Mutating a minibinder against a Pseudomonas DUF3135 protein

The target was a DUF3135 domain-containing protein from Pseudomonas, possibly a single domain of it. Its binding site spanned several helices and nearby loops, mixing hydrophobic and charged side chains.

Target sequence: MSKLPRFEPILKDEMRALWVKHQDPDIRRLLLEVEHSRRVLAEVHDNFEAIHAGWREKVGGGSVAIHQMKTLLANEWNMGRYEKKGR

Starting 70-residue minibinder: SSSSSSSSSFEAQLERAVRLAEIQIRALRLQEALIRVLTSGDESEESREIIEEILEELEEARDDYEEAVS

Computed backbone of the complex, before any changes:
């Protein structure tokens, strides 16, 4: 349960502007870590789509875990944190 | 309730992957929040308290992640 105020995501154009504006190595390292984490999420989303398609074909039926993962990844993608391959 | 069920074992692995993904997304959002506060130019006591809370939650996320992978 977070007690923090709500923060809007930092999108690609803003991240680039922050990189140009701030020379502080600690801020720049944080920006790189966020970018890396977003690339990892994109790969996870691509891999999950392949896993989901295979599961529907070979197993079928419902799965709580598959639905939860689909929702998690769709939410982050819809917020604009990363782009899926193939759009 | 045999442990030999492949479908049940696969579902358990998926549930663990969901938990790890949730923790990673939470950490990512906290890092973004940290960047926003650190780059806002706001040096108030309230801003410092928000930074401390973000750092506490990042530490909790790290502990949760280590527990989930162990």
């Amino acid at each position: 349960m977070s007690k923090l105020p709500r923060f809007e995501p930092i999108l690609k154009d803003e991240m680039r502007a922050l990189w140009v504006k701030h020379q502080d190595p600690d801020i720049r390292r944080l920006l790189l870590e966020v970018e890396h984490s977003r690339r990892v999420l994109a790969e996870v989303h691509d891999n999950f789509e392949a896993i989901h398609a295979g599961w529907r074909e070979k197993v079928g039926g419902g799965s709580v875990a598959i639905h939860q993962m689909k929702t998690l990844l769709a939410n982050e993608w819809n917020m604009g944190r990363y782009e899926k391959k193939g759009r | 309730s045999s442990s030999s069920s492949s479908s049940s074992s696969f579902e358990a692995q998926l549930e663990r992957a969901v938990r790890l993904a949730e923790i990673q997304i939470r950490a990512l959002r906290l890092q973004e929040a940290l960047i926003r506060v650190l780059t806002s130019g706001d040096e108030s006591e309230e801003s410092r308290e928000i930074i401390e809370e973000i750092l506490e939650e990042l530490e909790e996320a790290r502990d949760d992640y280590e527990e989930a992978v162990s």

The binder's first helix ran from target W55 and S63, past M69 and L72, to I10 and L30, while its second helix met target L4. All structures and effects on binding were computed with a model, not measured. Each variant carried binder mutations made on the running best, initially the starting design.

E32D with I35R greatly decreased predicted affinity. In the first helix, binder E32 had formed salt bridges with target R38 and R81, and I35 had nestled among target I10, L30 and L31. The variant could not be placed reliably on the target. A shortened acid and a charge in a hydrophobic patch were both plausible causes.

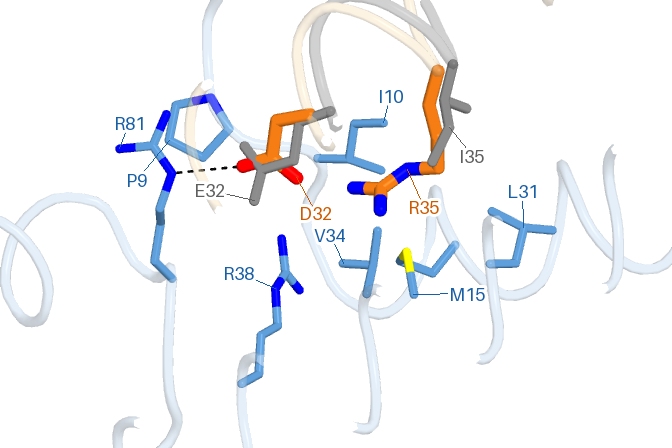
Binder E32D and I35R, with old side chains gray, new ones orange, and target residues including I10, L31, R38 and R81 blue. The close-ups each come from a single predicted structure, whose polar contacts are dashed; the discussion ignores those that don't recur across predictions.

L34Y left predicted binding essentially unchanged. Leucine and tyrosine both rested against target L30 from the first helix, so the ring apparently offered little extra. The starting design remained the running best.

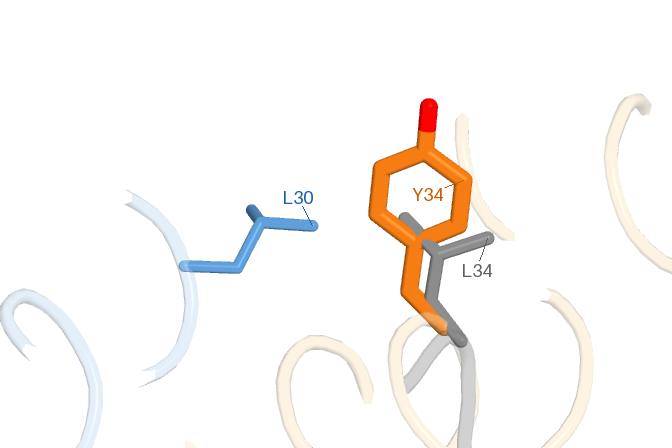
Binder L34Y beside target L30.

S3L with E15M was predicted to stabilize the complex, and both mutations were carried forward. Binder position 3, in a loop, made no lasting target contact with either side chain. In the first helix, E15 had only grazed target A65, whereas methionine lay against V64, A65 and Q68. That added nonpolar contact was the likelier explanation, although neither mutation was tested alone.

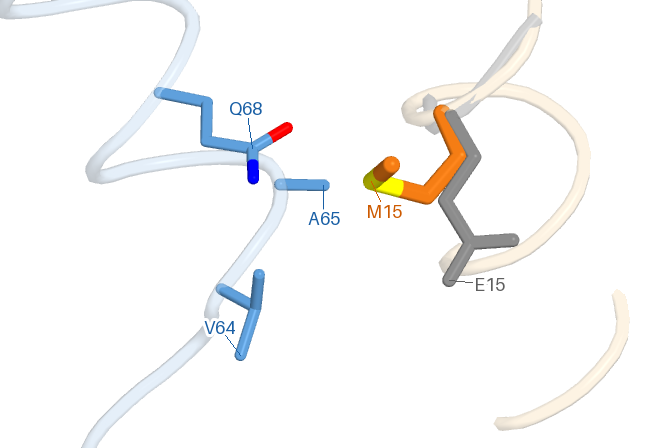
Binder E15M with target V64, A65 and Q68.

I25L with A61V was inferior by the score and was dropped. Midway along the first helix, leucine met the same target residues as isoleucine: L41, L72 and E76. Binder position 61, in the second helix, had no steady partner on the target before or after. Binder R29 lost its contact with target M79, but the contacts gave no clear explanation.

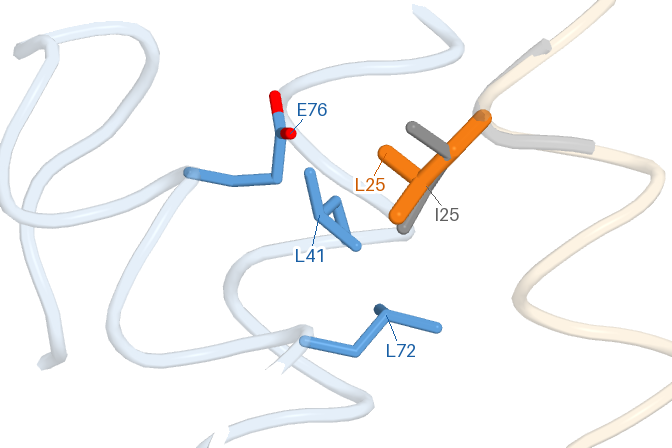
Binder I25L with target L41, L72 and E76.

I35T with R36N was predicted to be very harmful. The smaller, more polar threonine kept target I10 and L30 but lost L31. Asparagine retained arginine's hydrogen bond to the backbone of target E8, but gave up the one to P9 and the salt bridge with E14. Losses at either position could have contributed.

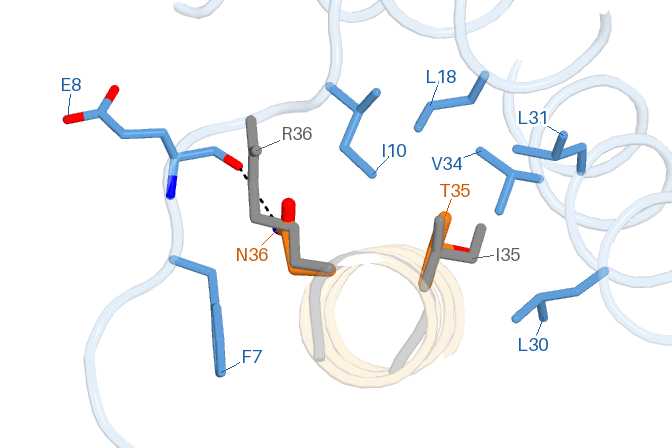
Binder I35T and R36N with target F7, E8, I10, L30 and L31.

Predicted binding was sharply reduced by R29N with I35S. In the first helix, asparagine exchanged arginine's salt bridge with target E76 for a hydrogen bond to target R81. Serine touched only target L30, losing I10 and L31. This again suggested that the patch needed a substantial hydrophobic side chain, though the lost salt bridge may also have mattered.

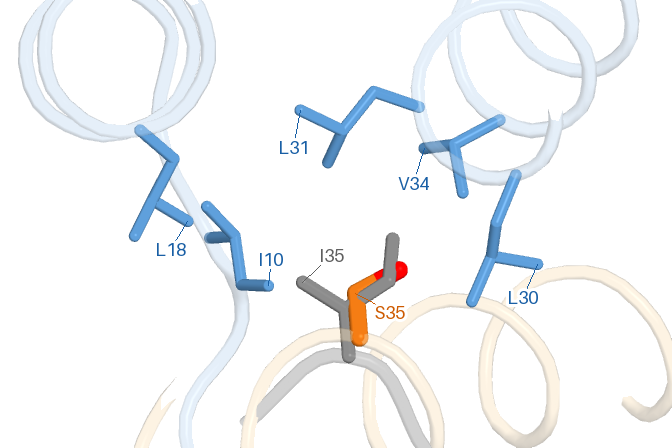
Binder I35S with target I10, L30 and L31.

E11W was predicted to destabilize the complex. Early in the first helix, glutamate had hydrogen-bonded to target S63 and the backbone of A65. Tryptophan touched both, and target W55 too, but made neither bond. A carboxylate accepts hydrogen bonds well, and extra aromatic surface apparently could not replace that.

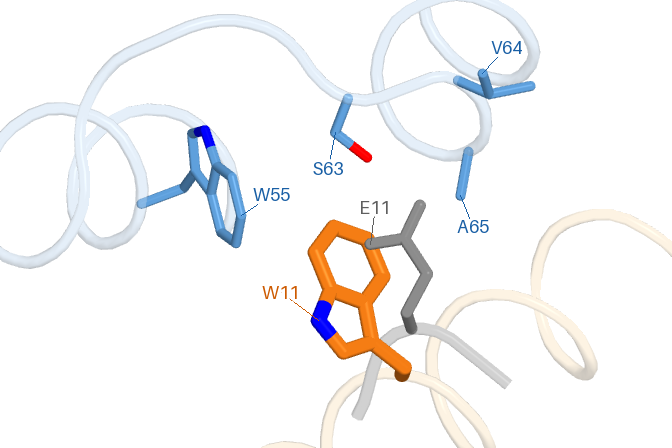
Binder E11W with target W55, S63, V64 and A65.

E57L was predicted to be harmless, but brought no gain and was not kept. From the second helix, leucine preserved the contact with target L4 and lost glutamate's hydrogen bond to target S2. That bond, near the end of the target chain, probably contributed little.

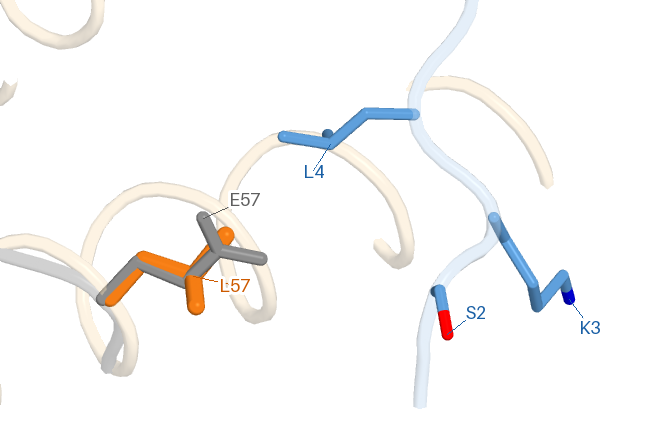
Binder E57L with target S2, K3 and L4.

Q31K increased predicted affinity and joined the running best. In the first helix, glutamine had hydrogen-bonded to target E33. Lysine formed a salt bridge with that residue and also leaned on target L30. Its charged tip and long hydrocarbon stem seemed well suited to an acid beside a hydrophobic patch.

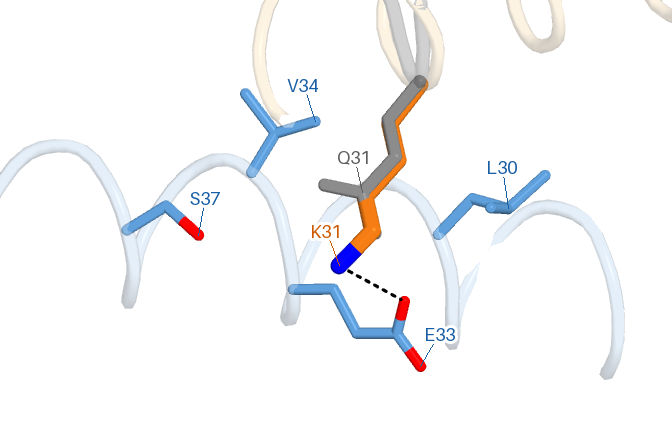
Binder Q31K with target L30, E33, V34 and S37.

With A21L and L28R, predicted binding was about the same, and neither was retained. Leucine at binder position 21 added target L41 and L72 to alanine's contact with M69. Two turns along the helix, L28 had touched target V34 and R38. Arginine there gained a salt bridge with target E76 but brought its positive charge close to R38, so gains and repulsion may have cancelled.

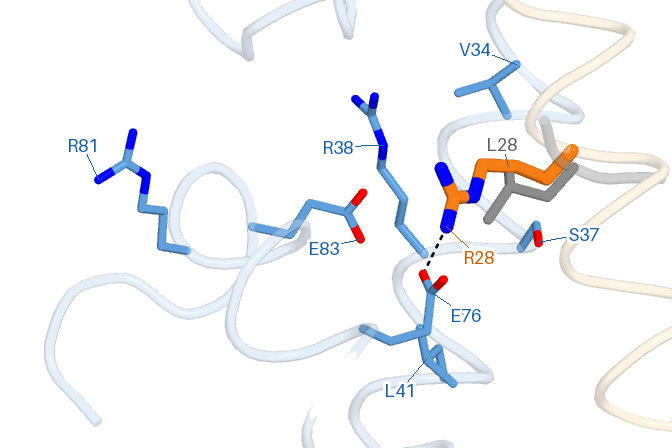
Binder L28R with target V34, S37, R38 and E76.

L14M was neutral by the score and was set aside. Leucine in the first helix had contacted target A65 and I66, and methionine additionally reached F48, I51 and M69. Meanwhile, neighbouring binder M15 lost target V64. That loss, or the cost of ordering a flexible side chain, may have offset the wider reach.

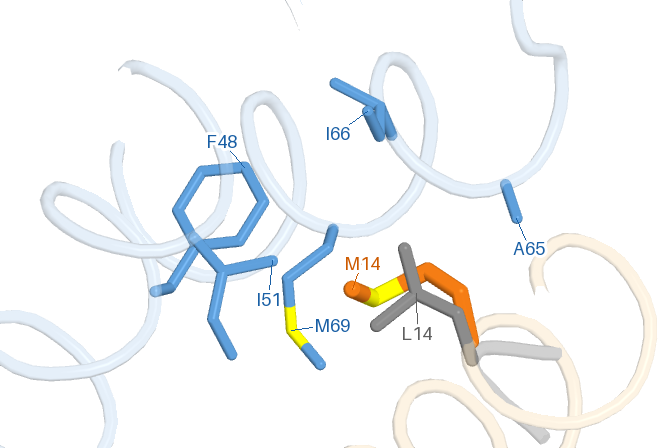
Binder L14M with target F48, I51, A65, I66 and M69.

I35R with I50W was predicted to destabilize the complex severely. Binder I35 had occupied the patch of target I10, L30 and L31, while I50 in the second helix had touched target P5. No dependable bound arrangement emerged. Both variants containing I35R shared this fate, which pointed toward poor tolerance of charge there, although the bulky tryptophan could not be excluded.

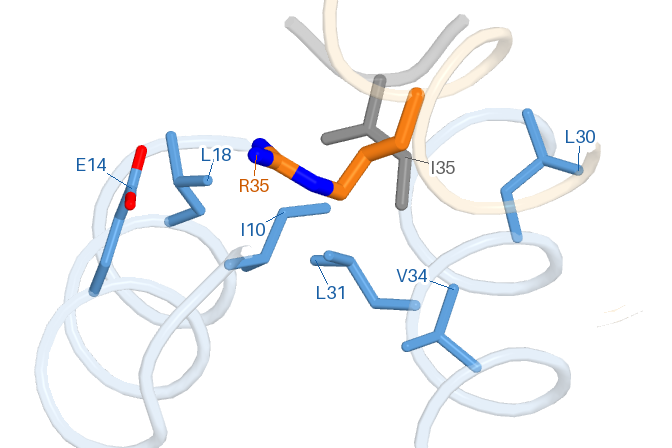
Binder I35R with target I10, L18, L30 and L31.

R26W caused a large decrease in predicted affinity. Neither side chain at this first-helix position held a steady target contact, yet binder L34 lost target L30, and binder E53 and I54 lost target L4. Direct contacts did not explain the result; tryptophan perhaps altered how the binder's helices sat together.

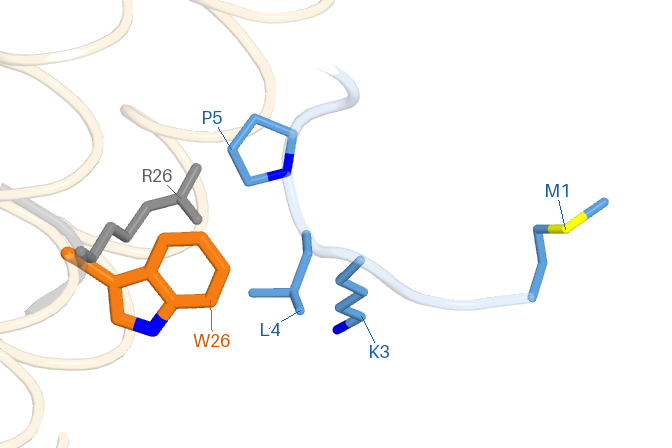
Binder R26W with target M1, K3, L4 and P5.

T39S made no appreciable difference to predicted binding and was not adopted. Late in the first helix, threonine had met target L18, H22 and I27. Serine, lacking its methyl group, kept only H22, but binder L38 picked up target I27 and may have compensated.

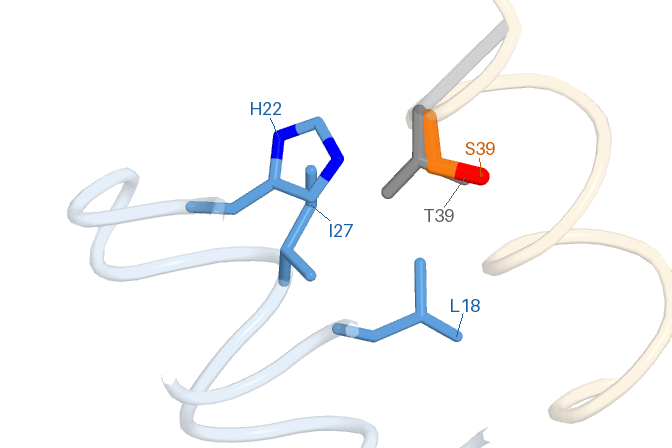
Binder T39S with target L18, H22 and I27.

F10Y with R29Q reduced predicted binding. Early in the first helix, tyrosine stayed against target W55 but traded phenylalanine's contact with I51 for V59. Glutamine only brushed target E76 and R81, losing arginine's salt bridge with E76. Either the more polar ring or the missing charge pair could have been responsible.

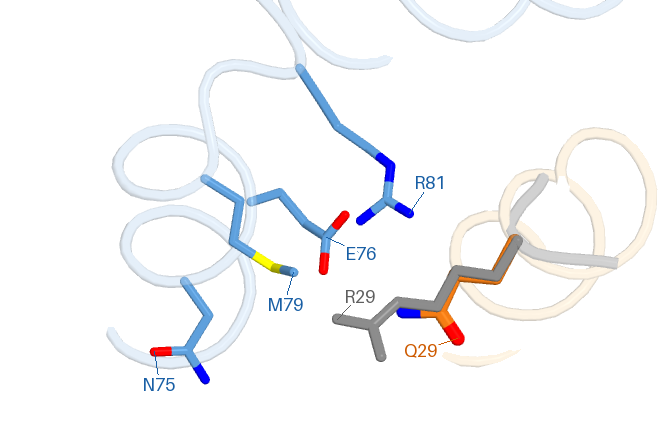
Binder R29Q with target N75, E76, M79 and R81.

Q24F with L28M was predicted to be helpful, and this variant became the running best. Binder Q24, midway along the first helix, had lacked a stable target contact, whereas phenylalanine covered target S37, V40 and L41. Methionine exchanged leucine's contacts with target V34 and R38 for S37, L41 and R81. Together they plausibly buried more hydrophobic surface around target L41, though their contributions were not separated.

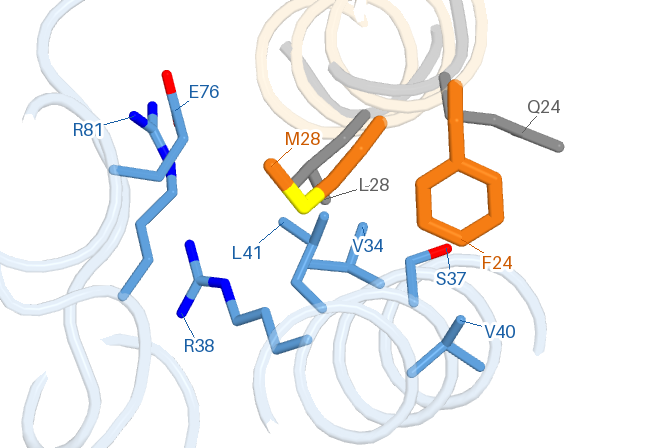
Binder Q24F and L28M with target V34, S37, R38, V40, L41 and R81.

R36K with E57R left predicted affinity about level, so the running best stood. Lysine still lay against target F7 and I10, but lost arginine's backbone hydrogen bonds and its salt bridge with target E14. Binder R57 kept target L4 and added a hydrogen bond to the backbone of target S2. Either the polar contacts of R36 were dispensable or the second mutation made up for them.

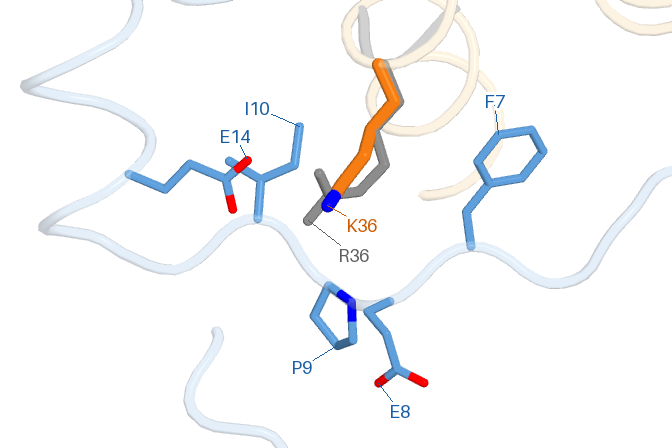
Binder R36K with target F7, E8, P9, I10 and E14.

The overall best design carried S3L, E15M, Q24F, L28M and Q31K. It was far superior to the start by the score, with a confidently modelled interface.

Final sequence: SSLSSSSSSFEAQLMRAVRLAEIFIRAMRLKEALIRVLTSGDESEESREIIEEILEELEEARDDYEEAVS

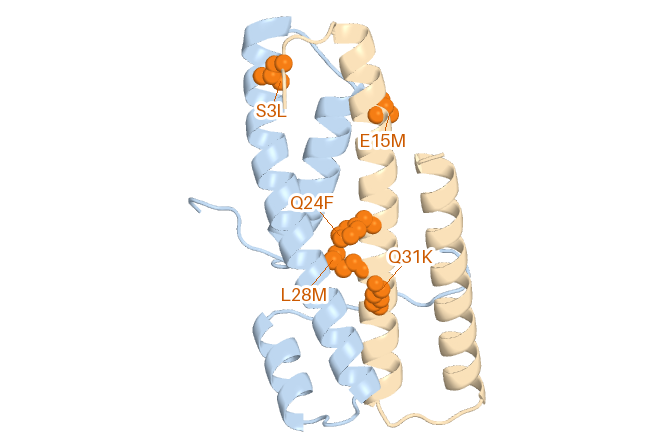
The whole final complex, with the target pale blue, the binder pale orange, and side chains that differ from the start as orange spheres.

For this target, the predictions favored a long binder helix with an extended hydrophobic face. That meant isoleucine at position 35 against target I10, L30 and L31, phenylalanine and methionine together at 24 and 28 around target L41, and probably methionine at 15 beside target V64 and A65. They favored polar partners alongside this face: glutamate at 11 for target S63 and the nearby backbone, and lysine at 31 for target E33. On the weaker evidence of paired mutations, they also favored keeping binder F10 and I25, along with R29 for target E76 and E32 for target R38 and R81.

Binder positions 14, 34, 39 and 57 tolerated the substitutions tried without predicted gain. The predictions disfavored tryptophan at 11 or 26, and every variant that put a polar or charged side chain at 35.